# Nanobody swaps against an EthD family reductase

The target is an EthD family reductase from Hyphomicrobiales.

Target sequence: MSIGYFVRYEGQSQEPERFIDYYMNTHGTFMKAYPGIRSAIVHLPVQGWHDPLKINPGSSFMLGEFTFDSVEALNAALASEARIRAREDAGRFPHFEGKVTHQAFKKHILF

Starting nanobody, numbered sequentially along the chain: EVQLVESGGGLVQTGGSLRLSCTASGSISRFFLMGWYRQVPGTQYELVAGIVNSGKTLYEDSVKGRFTISRDNAKNTLYLQMNSLKPEDTGMYYCAGLDDDTYQKSWGQGTQVTVSS

Structure prediction before any mutation:
């Protein structure tokens, strides 16, 4: 069973490029130290897409996806010193105002 | 929603001292980290000093040994003691708290610090 842990930023930054650069290039190095982490992927909104049947468009500024082999591995990472260091580093983020949510998912690959 | 209000800024000569205060409308125990942030005209906001709910402190290299951050949970107040001030310390200082549960920051309105040569 593979676990995806998602951190969703819904809001805005006065310095969006600086925020994303900091997250990807500085904050990401703290997450490399998470015990049991298998991958870290940052999802950024794209421009120019449209859905002719768009009913509920998403508003995420950024979505982080972190993969673990099990819930036990995720829980160990979240309780680790590395996680504390990452939380401290969030104090250095460029401006962002909005909602940040965290959720864990079971990952099932369809193809 | 917790409101943060800064005070204690002002004009001071090089080598002088100031003490900034940040009073919260609610319990500051909800914040994993509280900090003071500085914006110098034409530059970005940067963390100057932070304090984690464990009591651990974080300082920007340029202020280490000169600034001291502290908090009083009973008064819901964060402090920044600024000693040996330099003209490059001039800027708008903001108090902010990083929510323990959501990682969202709540910001104050800022207080101006001006250090004359």
């Amino acid at each position: 069973m593979s676990i995806g842990y998602f951190v969703r930023y819904e809001g805005q930054s006065q310095e969006p490029e600086r925020f994303i650069d900091y997250y990807m290039n500085t904050h990401g190095t703290f997450m490399k130290a998470y015990p049991g982490i298998r991958s870290a992927i940052v999802h950024l909104p794209v421009q120019g897409w449209h859905d002719p049947l768009k009913i509920n468009p998403g508003s995420s500024f950024m979505l982080g996806e972190f993969t673990f082999d099990s819930v036990e591995a995720l829980n160990a990472a979240l309780a680790s010193e590395a996680r504390i260091r990452a939380r401290e580093d969030a104090g250095r983020f460029p401006h962002f105002e909005g909602k940040v949510t965290h959720q864990a998912f079971k990952k099932h690959i369809l193809f | 929603e917790v409101q943060l209000v800064e005070s204690g800024g002002g004009l001071v000569q090089t080598g002088g001292s100031l003490r900034l205060s940040c009073t919260a409308s609610g319990s500051i125990s909800r914040f994993f980290l509280m900090g003071w942030y500085r914006q110098v005209p034409g530059t970005q906001y940067e963390l100057v000093a932070g304090i984690v709910n464990s009591g651990k402190t974080l300082y920007e290299d340029s202020v280490k040994g000169r600034f001291t951050i502290s908090r009083d949970n009973a008064k819901n107040t964060l402090y920044l003691q600024m000693n040996s001030l330099k003209p490059e310390d001039t800027g708008m200082y903001y108090c902010a708290g990083l929510d323990d549960d959501t990682y969202q920051k709540s910001w104050g309105q800022g207080t101006q610090v001006t250090v004359s040569s």

All structures and binding effects here come from computer prediction, not laboratory experiments.

## Binder loops near the target's helix

Problem. The starting binder, our first baseline, has no reliable placement, so its contacts are unknown. Does Leu58Met/Gln104Thr, in CDR2 and CDR3, make it a better or worse predicted binder?

Solution. Better, and it becomes the baseline. Met58 grazes the target's Glu88 and Arg92, while Thr104 rests on its strand at Gly98. Either swap could be responsible.

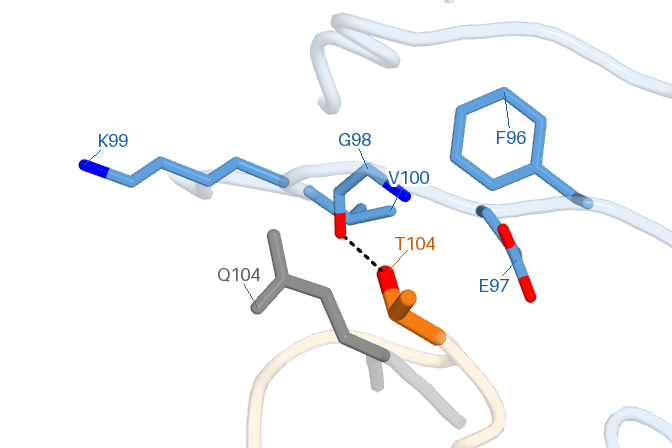
Gln104Thr near target Phe96 to Val100, with the old side chain gray, the new orange and target residues blue. The close-ups each come from a single predicted structure, whose polar contacts are dashed; a bond that most other predictions lack is treated as absent in the text.

Problem. In CDR3, Leu98 packs against target Ala90. Is Leu98Phe predicted to be better, worse or the same?

Solution. Far worse, with no dependable pose. The ring may not fit these surroundings.

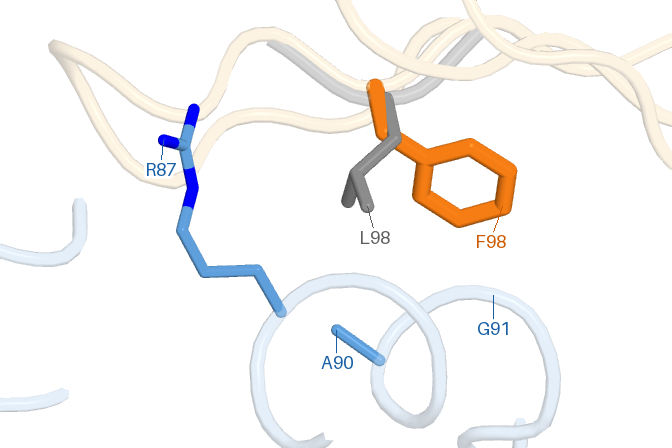
Leu98Phe overlaid on the earlier pose, near target Arg87, Ala90 and Gly91.

Problem. Met58 brushes target Glu88 and Arg92; CDR3's Asp100 forms a salt bridge and backbone hydrogen bond with target Arg87. Is Met58Phe/Asp100Ala a worse predicted binder?

Solution. Yes, far worse, and its placement is uncertain. Losing the charge pair could explain this, as could the rigid ring at 58.

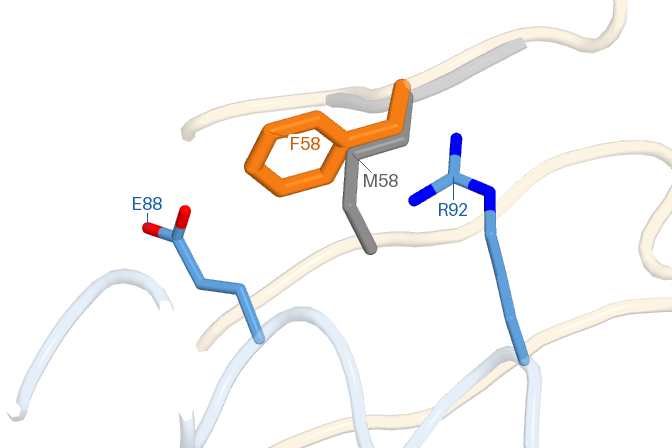
Met58Phe overlaid on the earlier pose, near target Glu88 and Arg92.

## CDR1 and neighboring loops

Problem. CDR1's Leu33 lies against target Gly91. Would Leu33Val be expected to bind better or worse?

Solution. Much worse; the model cannot settle on a pose. Glycine leaves the helix backbone exposed, and valine is probably too short to cover it.

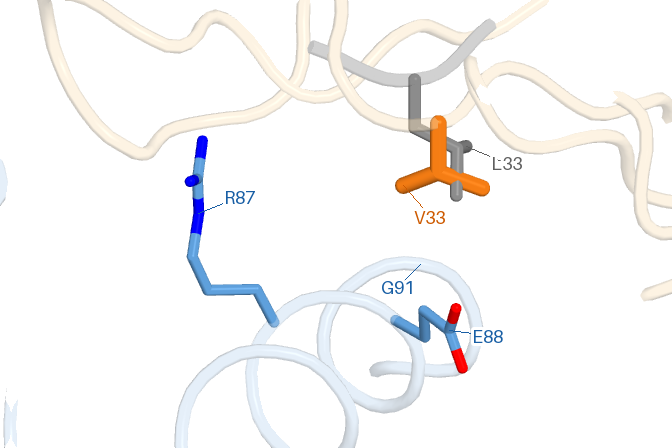
Leu33Val near target Arg87, Glu88 and Gly91.

Problem. Leu33 and Leu98 cover target Gly91 and Ala90, respectively. Does Leu33Lys/Leu98Trp improve predicted recognition?

Solution. No, it worsens sharply, leaving no credible pose. A buried charge or an oversized ring could each disrupt this nonpolar patch.

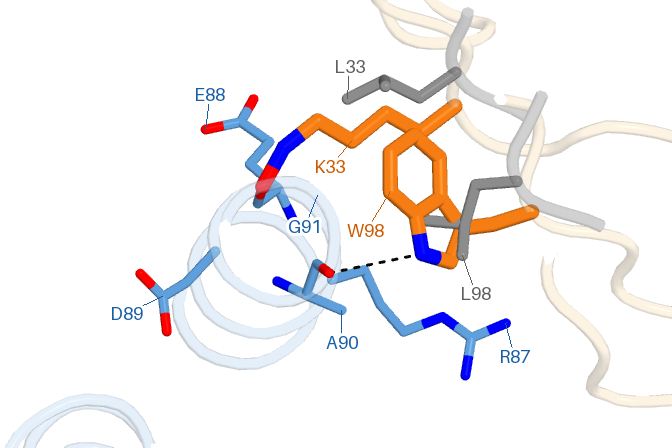
Leu33Lys/Leu98Trp beside target Arg87 to Gly91.

Problem. CDR2's Val52 skims target Glu88. CDR3's Tyr103 hydrogen-bonds to target Arg83 and packs against Arg87, Ala90 and His102. Does Val52Leu/Tyr103Phe weaken the modelled interaction?

Solution. Yes, and the pose becomes doubtful. Phenylalanine lacks the hydrogen-bonding hydroxyl, but extra bulk at 52 might equally be responsible.

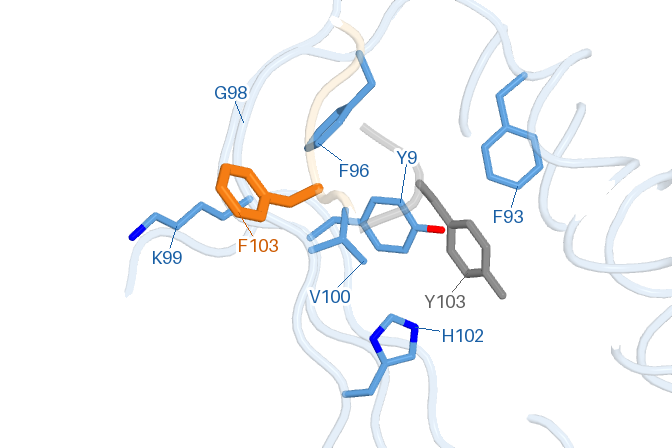
Tyr103Phe overlaid on the earlier pose, near target Phe93, Val100 and His102.

Problem. CDR1's Phe32 sits against target Arg87 and Glu88. Does Phe32Met make a better or worse predicted binder?

Solution. A far worse one, without a settled position. A flat ring probably covers those long side chains better than flexible methionine.

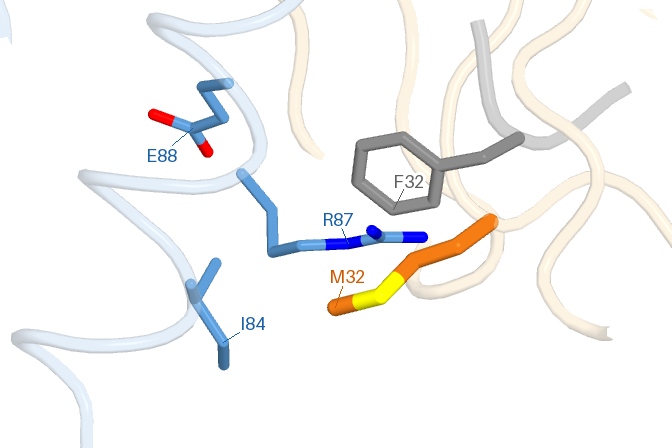
Phe32Met near target Ile84, Arg87 and Glu88.

## CDR3 and the target's strand

Problem. In CDR3, Asp101 grazes target His102, and Thr102 grazes target Val100. Is Asp101Met/Thr102Ser predicted to be better, worse or the same?

Solution. About the same, so the baseline stays. Met101 makes no lasting contact, and Ser102 brushes target Val100 and His102. Such light contacts likely contribute little.

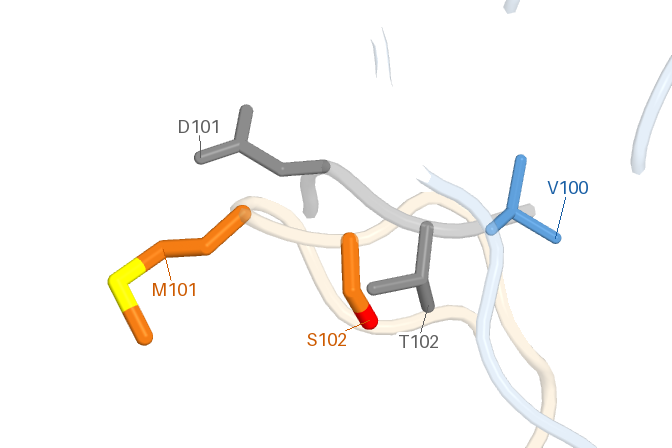
Asp101Met/Thr102Ser near target Val100.

Problem. CDR2's Tyr59 has no consistent target contact, and Thr102 only skims target Val100. Is Tyr59Trp/Thr102Ser a worse predicted binder?

Solution. No, it is better and becomes the baseline. Trp59 makes a backbone hydrogen bond with target Arg92, Ser102 brushes target Arg87, Val100 and His102, and Tyr103 gains packing on target Phe93. The added bond may help, though neither swap is tested alone.

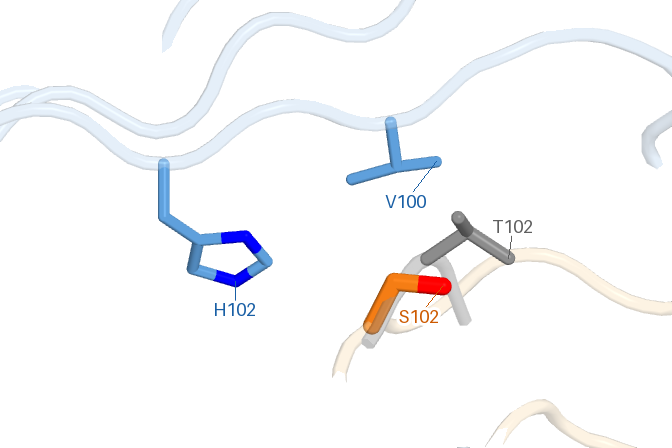
Thr102Ser near target Val100 and His102.

Problem. Leu98 still rests on target Ala90. Would Leu98Phe be expected to bind better or worse than this baseline?

Solution. Far worse, with no trustworthy pose. The swaps at 59 and 102 apparently do nothing to accommodate the ring.

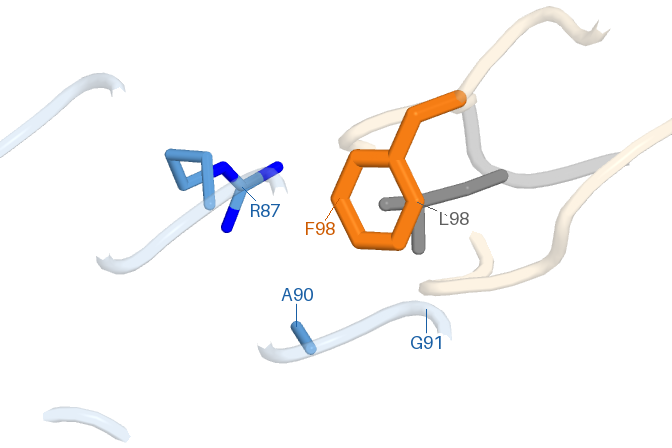
Leu98Phe near target Arg87, Ala90 and Gly91.

Problem. Phe32 covers target Arg87 and Glu88, while Tyr103 lies against target Arg87, Ala90, Phe93, Val100 and His102. Does Phe32Leu/Tyr103Leu improve predicted recognition?

Solution. No, it falls steeply and the placement is unresolved. Losing Phe32's ring might suffice, given Phe32Met, but Leu103's share is unknown.

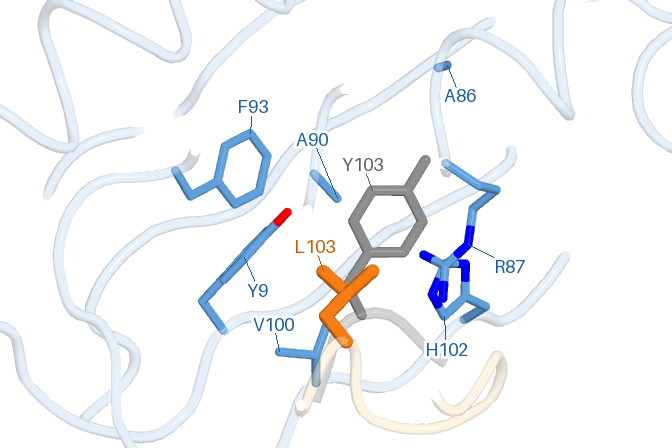
Tyr103Leu among target Arg87, Ala90, Phe93, Val100 and His102.

Problem. Tyr103 retains that broad packing. Does Tyr103Asp alone weaken the modelled interaction?

Solution. No, it tightens, and this variant becomes the baseline. Asp103 touches and hydrogen-bonds to target His102, while binder Lys105 loses its packing on target Gly91 and its bond to Phe93's backbone. A short polar group may suit this spot better than a large ring, despite touching less.

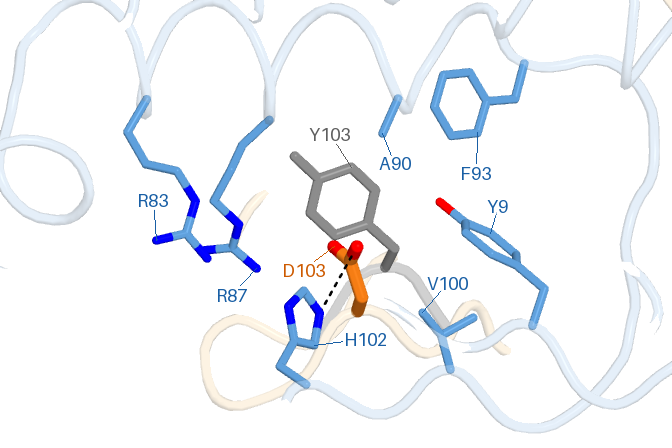
Tyr103Asp near target Arg87, Phe93, Val100 and His102.

Problem. CDR3's Lys105 now hydrogen-bonds to the backbone of target Ala90. Does Lys105Met make a better or worse predicted binder?

Solution. A better one, and the swap is kept. Met105 lightly touches target Ala90 and Phe96, and Met58 gains packing on target Gly91. An uncharged chain is probably easier to bury among these nonpolar residues.

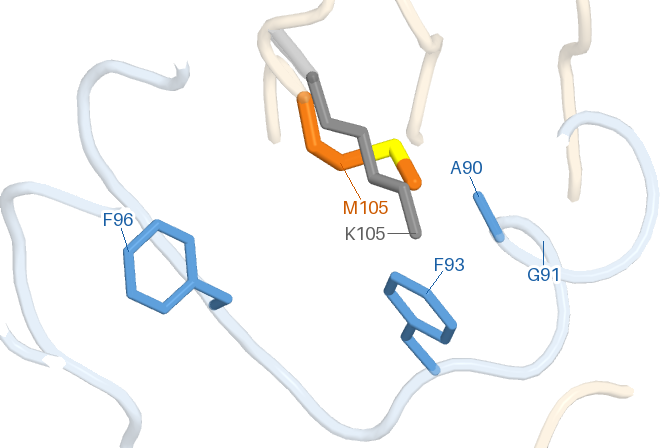
Lys105Met near target Ala90, Gly91, Phe93 and Phe96.

## The helix face and strand edge

Problem. Leu33 packs against target Gly91, while Leu98 now only brushes target Arg87 and Ala90. Is Leu33Phe/Leu98Phe predicted to be better, worse or the same?

Solution. Better, giving a new baseline. Phe33 still covers Gly91, and Phe98 meets target Val100. Ser102 and Asp103 gain backbone hydrogen bonds with target Lys99 and Val100, respectively, and Met105 settles on target Phe96. Binder Tyr37 loses its packing on Gly91, Tyr45 its bond to target Gln14, and Asp100 its backbone bond with Arg87.

CDR3 appears to shift toward the strand. Phe98, twice harmful alone, may be accommodated thanks to Phe33 or the intervening swaps at 103 and 105.

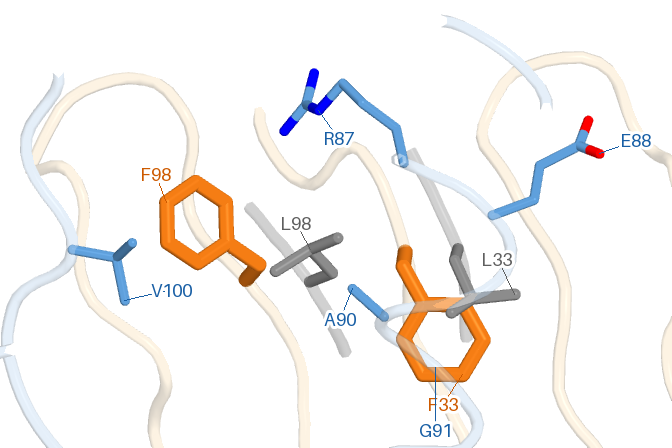
Leu33Phe/Leu98Phe near target Ala90, Gly91 and Val100.

Problem. Phe32 lies across target Arg87 and Glu88, and Val52 grazes Glu88. Is Phe32Ala/Val52Lys a worse predicted binder?

Solution. Yes, far worse, with no convincing pose. Lysine could in principle pair with Glu88, but alanine removes a seemingly important ring. Their effects cannot be separated.

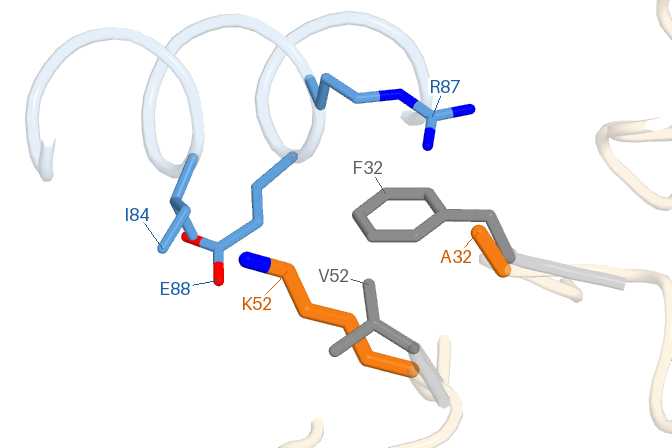
Phe32Ala/Val52Lys overlaid on the earlier pose, near target Ile84, Arg87 and Glu88.

Problem. Thr104 lightly touches target Gly98 and Lys99. Would Thr104Ser be expected to bind better or worse?

Solution. Worse. Ser104 touches the same residues, so contacts do not explain it. Threonine's branching may favor an extended backbone alongside the strand.

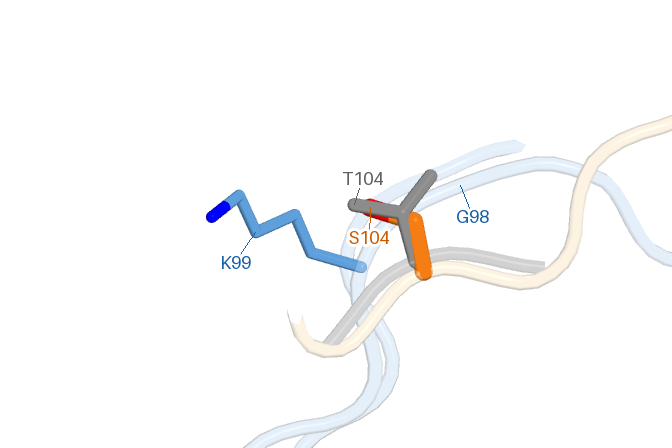
Thr104Ser near target Gly98 and Lys99.

Problem. Met58 rests against target Arg92. Does restoring the original residue, Met58Leu, improve predicted recognition?

Solution. No, it drops sharply and the pose becomes unreliable. This isolates methionine's value in the present baseline: its unbranched chain probably follows the arginine more readily than leucine can.

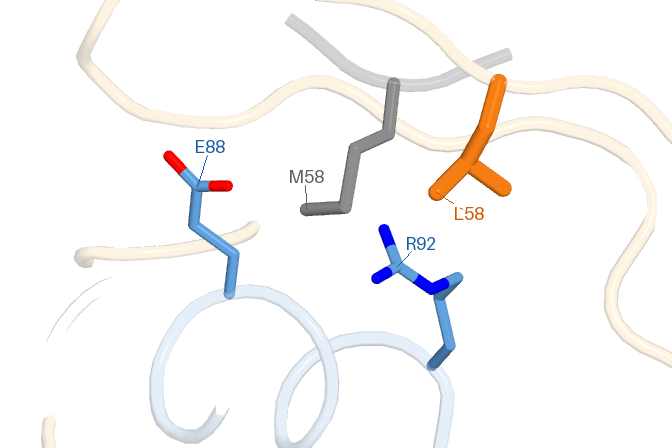
Met58Leu near target Glu88 and Arg92.

Problem. CDR3's Ser106 skims target Glu97. Does Ser106Asn weaken the modelled interaction?

Solution. No, it is essentially unaffected, and the baseline stays. Asn106 has no steady contact. Asp103 and Thr104 gain packing on target Lys99 while Ser102 loses its bond there, changes that may offset each other.

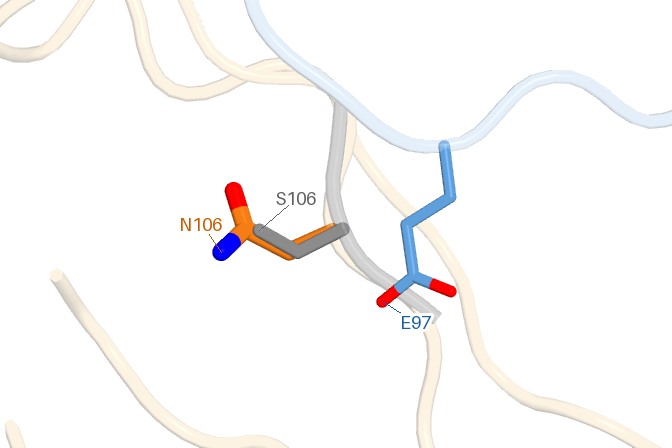
Ser106Asn near target Glu97.

## What the target wants

The best design carries Leu33Phe/Leu58Met/Tyr59Trp/Leu98Phe/Thr102Ser/Tyr103Asp/Gln104Thr/Lys105Met. It has a confidently modelled interface and is predicted to bind far better than the start.

Final sequence: EVQLVESGGGLVQTGGSLRLSCTASGSISRFFFMGWYRQVPGTQYELVAGIVNSGKTMWEDSVKGRFTISRDNAKNTLYLQMNSLKPEDTGMYYCAGFDDDSDTMSWGQGTQVTVSS

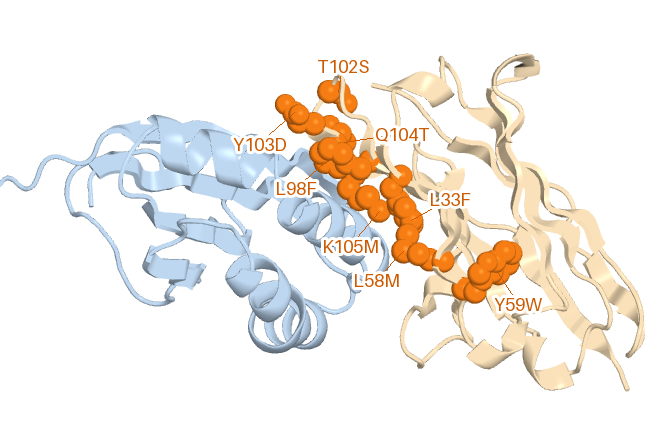
The final complex, with the target pale blue, the binder pale orange and side chains differing from the start as orange spheres.

On the target's helix, the predictions favor nonpolar cover: binder Phe32 over Arg87 and Glu88, a large hydrophobic residue at 33 over Gly91, and Met58 along Arg92, with Trp59 making a backbone bond nearby. Binder Asp100 and Lys56 supply salt bridges to Arg87 and Glu88, respectively.

Along the target's strand, they favor backbone hydrogen bonding from CDR3, with small polar residues at 102 to 104, notably aspartate at 103 and threonine at 104. Binder Phe98 and Met105 pack against target Val100 and Phe96. The unvaried framework contributes too: Gln44 and Tyr45 meet the target around Glu15 and Arg18, Tyr37 and Leu47 at Gly91 and Arg92, and Trp107 at His95 to Glu97.

The predictions disfavor losing the ring at 32, valine at 33, leucine at 58, serine at 104 and lysine at 105. Phenylalanine at 98 is favored only in company with other swaps.